User: The target is a calcineurin-like phosphoesterase domain-containing protein from Thermococci: MVYVAVLANINGNLPALAKALEKIEALKEEGYEIEKYYVLGNIVGLFPYPKEVLDALDDLIRNNTVKVIRGEFDQVIAESDPHAEGPDYIDKVEYPDYIKKALKYTWEALGHEGREFIRDLPIYLVDKIGKNDIFGVYGSPLNPFGGVVLPDQPTSYYEAIMRPVKDYEILFVASPKYPVNAMTRYGRVICPGSIGYPPGKNHKATFALVDVDTLHTKFIEVDYDDEKKLIEEKIKKEGLPEELIKILYHGKV
The starting minibinder is: MARRFTEEEIMEVIRRYGGDSKVALFLWVLLYDGDRPDGQELMRKLYRNMTEEEREILEDLLR

Predicted structure:
């Protein structure tokens, strides 16, 4: 069986990403074949391992077929003036203070090279899975960064979301943050959940496997609880807001 | 010089022409992905699939 692996909402959480990638390697040893990876944003933008996430993603790209798109926080980084000496432009963005602080940390930690990597990412995914045309976006088709697609809605809701891209068989989105697999008359709306911004009450890293022939979608959960204490210590060491710790353990502020 | 669109201008297109607008998608691609081969192909596909009204709106906006 051949799959596409779909990851989203890494948010600078390297320990969660590492566990997800480790799980994928274990699945390959069990006989799963991964044809390619889709990585929806946010790549960076909350947790304190932005450079390390980019390094891991670069390694993935060197060894596999990978398509990556920007999310909302990645876009804030991508808007950096090439001549800017610091991240003060982030103060103008309409976010809570803890997000602005995390984004400023991310800006500094990425360096010039990391910020250019983010700037070079597209905002829309266009590809094929088997014979099926694929469209992907972080938020929603007509609002790529600020759009919010809600989980657990009626079919008619997802039909409206998919209507602008009804020529495609799958719409991938990251904005729900929770797994979504909604069949509509226009096609499927799929969110793979979250790697670094864990869904639900169990707060496990989640990604999707999409069967290339049938489009059947599996959601894979990966426990990274043993790593959370180290992430918390890094947040504290870097002077980052305690709201990130609340998100780490509770999925919300 | 070619006209550049802001995010606010694209959101206004959505408000004026509704949530199905291929014009708004085209403008988003043009703004962020227009120099990429994948973005250019997406723009060509969008334009081919537009109605005549959508094409007229887009061409008027682009001058």
């Amino acid at each position: 069986m051949v799959y596409v692996a779909v990851l989203a909402n890494i948010n600078g959480n390297l320990p969660a990403l590492a566990k997800a990638l480790e799980k994928i390697e274990a699945l390959k040893e069990e006989g799963y074949e991964i044809e390619k990876y889709y990585v929806l944003g946010n790549i960076v933008g909350l947790f304190p391992y932005p450079k390390e996430v980019l390094d891991a993603l670069d390694d993935l790209i060197r060894n596999n077929t990978v398509k990556v798109i920007r999310g909302e926080f990645d876009q804030v980084i991508a808007e950096s003036d090439p001549h800017a000496e610091g991240p003060d432009y982030i103060d103008k963005v309409e976010y809570p203070d803890y997000i602005k602080k995390a984004l400023k940390y991310t800006w500094e930690a990425l360096g010039h090279e990391g910020r250019e990597f983010i700037r070079d990412l597209p905002i829309y995914l266009v590809d094929k899975i088997g014979k099926n045309d694929i469209f992907g976006v972080y938020g929603s088709p007509l609002n790529p960064f600020g759009g919010v697609v809600l989980p657990d809605q009626p079919t008619s809701y997802y039909e409206a979301i998919m209507r602008p891209v009804k020529d495609y068989e799958i719409l991938f989105v990251a904005s729900p943050k929770y797994p979504v697999n909604a069949m509509t008359r226009y096609g499927r709306v799929i969110c793979p959940g979250s790697i670094g911004y864990p869904p639900g009450k169990n707060h496990k890293a989640t990604f999707a496997l999409v069967d290339v022939d049938t489009l059947h979608t599996k959601f894979i959960e990966v426990d990274y609880d043993d790593e959370k204490k180290l992430i918390e210590e890094k947040i504290k060491k870097e002077g980052l807001p305690e709201e990130l710790i609340k998100i780490l353990y509770h999925g919300k502020v | 010089m070619a006209r550049r669109f802001t995010e606010e201008e694209i959101m206004e297109v959505i408000r004026r022409y509704g949530g199905d607008s291929k014009v708004a998608l085209f403008l988003w691609v043009l703004l962020y992905d227009g120099d990429r081969p994948d973005g250019q192909e997406l723009m060509r596909k969008l334009y081919r699939n537009m109605t005549e009204e959508e094409r007229e709106i887009l061409e008027d906006l682009l001058r």
Where do they meet?

Model: The binder's second helix lies against target loops carrying Ile123, Tyr124, Pro141, Leu142 and Pro144, while its third reaches the strand residues Val126, Asp133 and Phe135. Residues numbered up to 63 here are the binder's; higher ones are the target's. All structures and binding effects are predictions, not measurements.

User: If Ser21→Leu, Asp33→Val and Arg36→Trp were the only differences, would binding remain the same?

Model: No, it is predicted to fall sharply, with no reliable pose. Ser21 only grazes Leu142, but Asp33 hydrogen-bonds to the target backbone at Ile123 and Tyr124, and Arg36 at Asp120. Losing those polar side chains may matter, though their effects cannot be separated.

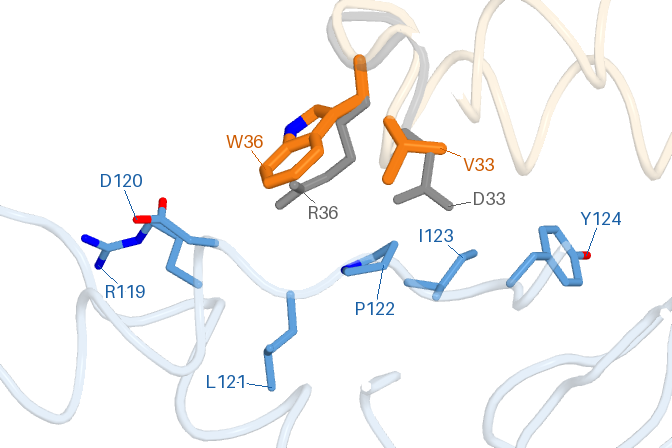
Arg36→Trp and Asp33→Val, overlaid on the earlier pose near Asp120, Ile123 and Tyr124, with old side chains gray, new ones orange and target residues blue. Here and below, any dashes link polar atoms that lie close in one sampled model; the description keeps to bonds found in a majority of the models.

User: Does combining Glu7→Asp, Leu25→Ile and Leu42→Ala damage the interface?

Model: No, predicted binding roughly holds, but in a different pose. Positions 25 and 42 leave Tyr124: Ile25 meets Tyr157 and Ile161, and Ala42 meets Pro154 and Tyr157. Asp7 brushes Arg163. This says little about their fit at the original site. The starting design remains the parent, the best so far.

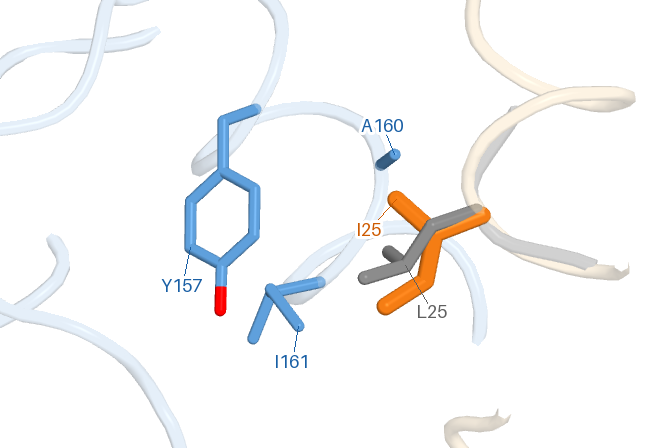
Leu25→Ile near Tyr157 and Ile161, with the old binder overlaid on the new pose.

User: Does the Glu7→Val candidate bind more tightly than the parent?

Model: Yes, more tightly in the prediction, and it becomes the parent. Glu7, in the first helix, sits near the target's Glu79. Valine makes no lasting contact, so the gain probably comes from removing repulsion, even though Leu25 loses touch with Tyr124.

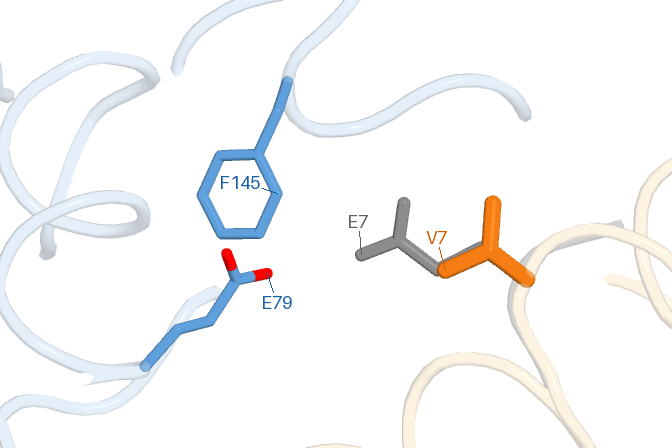
Glu7→Val with the target's Glu79 and Phe145.

User: Any binding penalty from Arg36→Lys?

Model: None; it's a predicted bonus, and Lys36 is kept. This loop residue trades a backbone hydrogen bond at Asp120 for bonds at Arg119 and Leu121, while Tyr32 gains a backbone bond to Arg70. These may outweigh placing lysine near Arg70's positive charge.

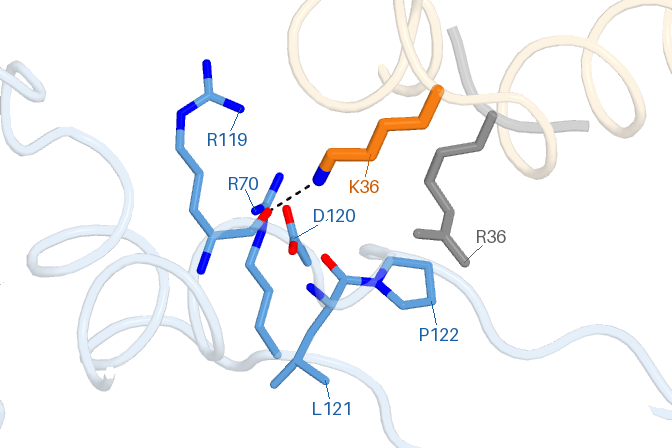
Arg36→Lys beside Arg70, Arg119, Asp120 and Leu121.

User: With Trp28→Gly alone, would binding stay the same?

Model: No, it is expected to drop steeply, and no convincing pose emerges. Trp28 rests against Tyr124, Leu142 and Pro144 and hydrogen-bonds to Leu142's backbone. Glycine removes the whole side chain and may also loosen the second helix.

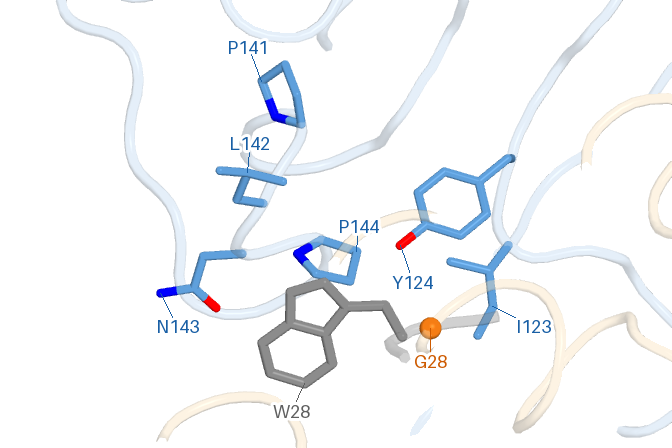
Trp28→Gly near Tyr124, Leu142 and Pro144.

User: Can you tell me whether Val29→Gln harms the interface?

Model: Yes, predicted binding suffers. Both side chains touch Tyr124 from the second helix, so the contacts don't explain it. A longer, polar side chain may suit that aromatic surface less well.

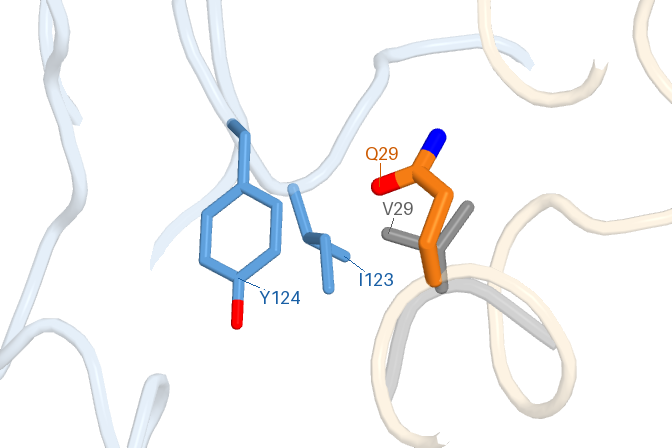
Val29→Gln beside Ile123 and Tyr124.

User: Does the Leu25→Phe candidate bind more tightly?

Model: No, much less tightly, as modelled. Leucine lies against Pro141 and Leu142; phenylalanine keeps Pro141 but exchanges Leu142 for Pro164 and Val165. Tyr32 loses its bond to Arg70, and Asp33 its packing against Pro122 and Ile123, suggesting that the ring shifts the helix.

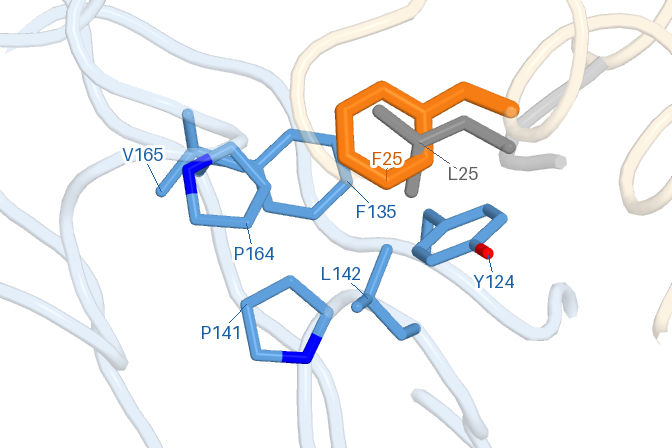
Leu25→Phe among Pro141, Leu142, Pro164 and Val165.

User: Is there a penalty from Asp20→His, Trp28→Tyr and Leu42→Glu together?

Model: Yes, a heavy predicted one, with no dependable pose. The candidate gives up Asp20's salt bridge to Arg163, replaces the indole that bonds to Leu142, and puts a charge where Leu42 meets Tyr124 and Val126. Any of these could contribute.

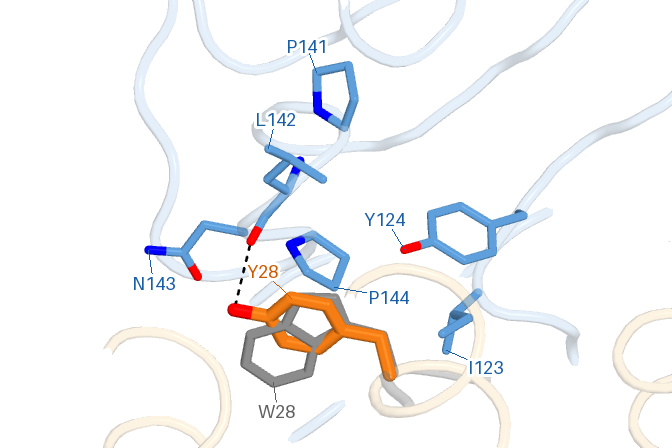
Trp28→Tyr near Tyr124, Leu142 and Pro144.

User: Would Leu25→Val, Val29→Gln and Asn49→Arg leave binding unchanged?

Model: No, computed binding falls greatly, and the binder cannot be placed with confidence. Gln29 is already unfavorable alone, and Val25 may be too short to reach Pro141 and Leu142. Asn49 has no steady contact to lose. Their individual shares are unknown.

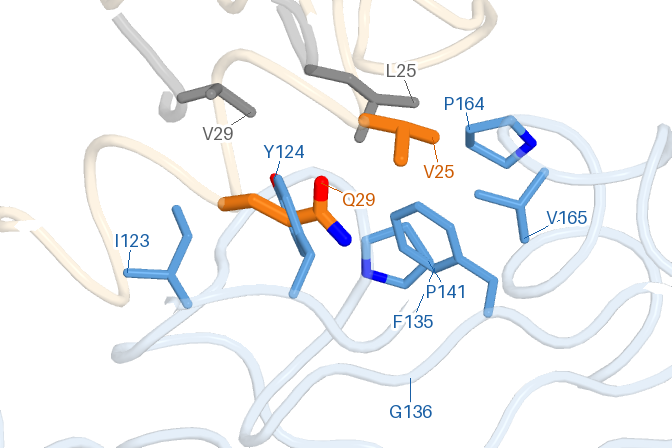
Leu25→Val and Val29→Gln, overlaid on the earlier pose near Tyr124 and Pro141.

User: Do Arg3→Lys and Asn49→Lys damage the interface?

Model: No, they are predicted to benefit binding, and both are kept. Position 3 has no steady target contact before or after. Lys49, in the third helix, just reaches Asp167. Charge attraction is plausible, but so faint a contact cannot settle which substitution helps.

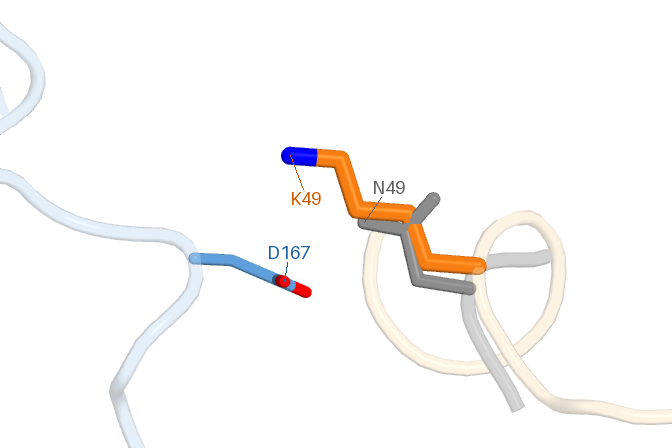
Asn49→Lys near Asp167.

User: Does the Lys45→Arg candidate bind more tightly?

Model: No, about as tightly in the prediction, so the parent stays. Lys45 has no stable contact in this parent, and arginine only skims Val126 and Tyr168, apparently too lightly to matter.

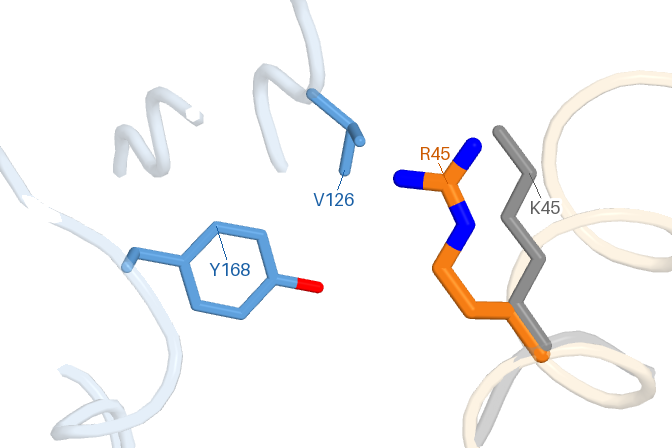
Lys45→Arg near Val126 and Tyr168.

User: Any penalty from Gly34→Gln, Leu42→Ile and Lys45→Arg together?

Model: None; they bring a predicted gain and form the new parent. Ile42 keeps Tyr124 and Val126 and adds Phe135. Arg45 now forms a salt bridge with Asp133, hydrogen-bonds to Asp167's backbone and leans on Tyr168. Position 34 stays out of contact.

Elsewhere, Leu25 exchanges Pro141 for Tyr124 and Phe135, and Asp33 regains a bond to Tyr124's backbone, while the Lys22–Asp167 salt bridge and Tyr32–Arg70 bond go. Since Arg45 alone changes little, its companions may help seat it, but neither is tested separately.

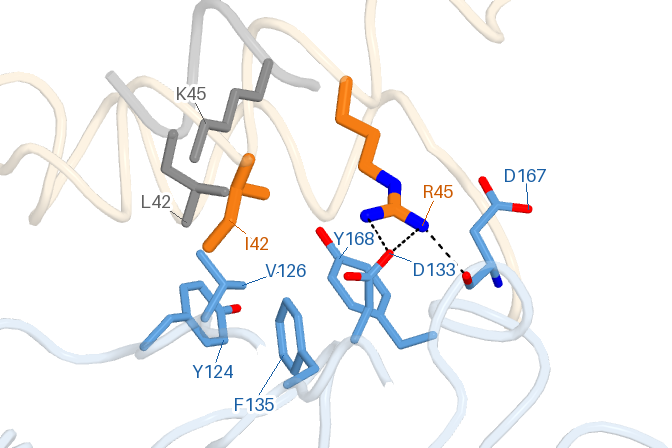
Leu42→Ile and Lys45→Arg among Tyr124, Val126, Asp133, Phe135 and Asp167.

User: If Asp38→Glu were the only difference, would binding remain the same?

Model: No, it is predicted to decrease. Asp38, in the third helix, pairs with Lys67, touches Leu125 and hydrogen-bonds to Val126's backbone. Glutamate loses all of these and meets Pro122 instead. The charge is unchanged, so the extra length probably misplaces the carboxylate.

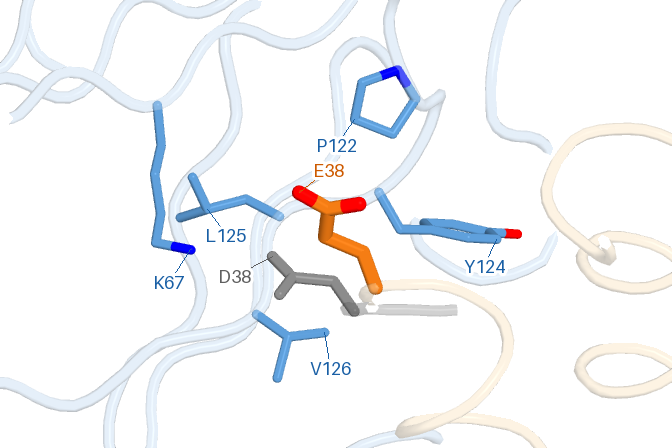
Asp38→Glu near Lys67, Pro122, Leu125 and Val126.

User: Does Glu41→Gln hurt the interface?

Model: No, binding is expected to hold, and the parent keeps Glu41. Both similarly sized side chains rest on Val126, suggesting that this contact doesn't need the charge.

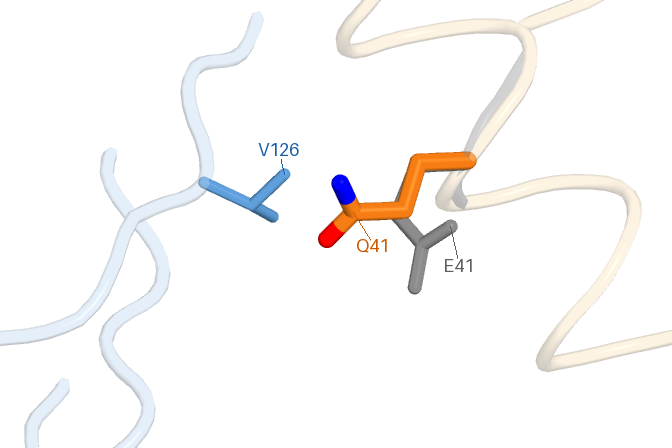
Glu41→Gln beside Val126.

User: Does the Val29→Phe candidate bind more tightly?

Model: No, far less tightly, by prediction. The ring keeps Tyr124 and adds Phe135, but Asp38 loses its salt bridge to Lys67, its contact with Leu125 and its bond to Val126. Lys36 also approaches Arg70's like charge. The added bulk seems to push neighboring contacts out of place.

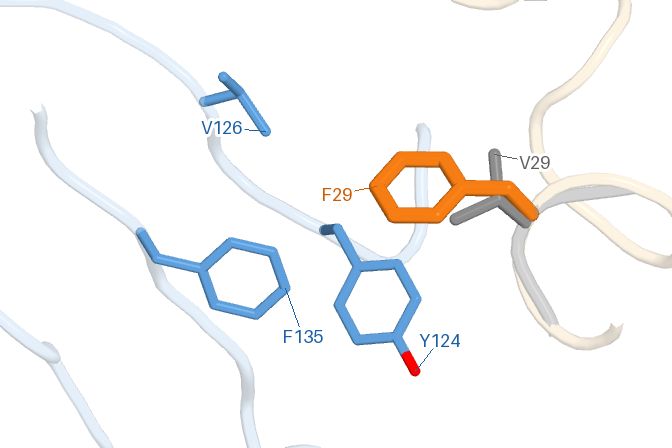
Val29→Phe among Tyr124, Val126 and Phe135.

User: Any binding penalty from Val29→Lys?

Model: Yes, a large predicted penalty, with no trustworthy pose. A long, charged side chain replaces valine against Tyr124. Glutamine, phenylalanine and lysine are all larger than valine and all fare worse, which suggests limited room here.

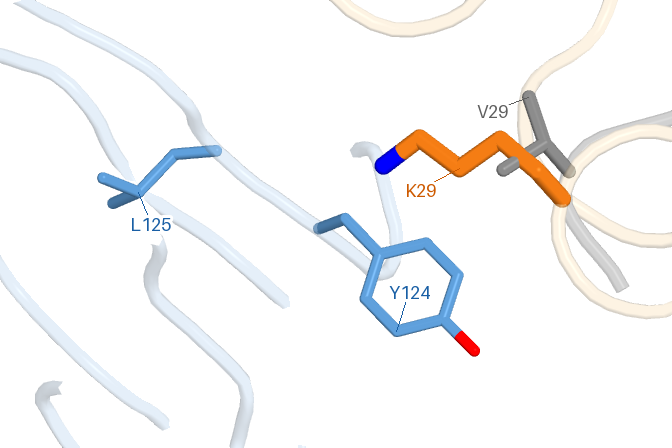
Val29→Lys, overlaid on the earlier pose near Tyr124 and Leu125.

User: Which design is best overall?

Model: The one carrying Arg3→Lys, Glu7→Val, Gly34→Gln, Arg36→Lys, Leu42→Ile, Lys45→Arg and Asn49→Lys. It is predicted to bind far better than the start, with a confidently modelled interface.
Its sequence is: MAKRFTVEEIMEVIRRYGGDSKVALFLWVLLYDQDKPDGQEIMRRLYRKMTEEEREILEDLLR

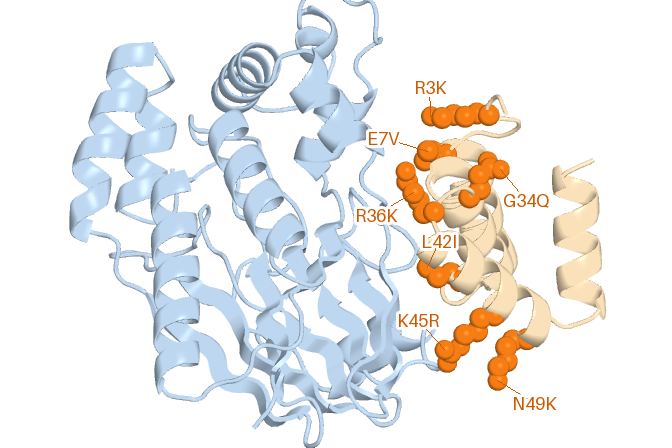
The final complex, with the target pale blue, the binder pale orange and side chains that differ from the start as orange spheres.

User: What does this target want from a binder?

Model: The predictions favor a closely fitted nonpolar core around the target's Tyr124, Phe135 and Leu142: tryptophan at binder position 28, leucine at 25, compact valine at 29 and a branched aliphatic residue at 42. Ile14 and Tyr32 extend that surface, though neither is varied.

Around the core, they favor well-placed polar groups: the short Asp38 for Lys67 and Val126's backbone, Asp33 and Lys36 for the backbone from Asp120 to Tyr124, and, in the final combination, Arg45 and Lys49 toward Asp133 and Asp167. Position 41 accepts glutamate or glutamine. They disfavor a negative charge facing Glu79, stripping away Trp28, an aromatic ring at 25, larger side chains at 29 and a longer acid at 38.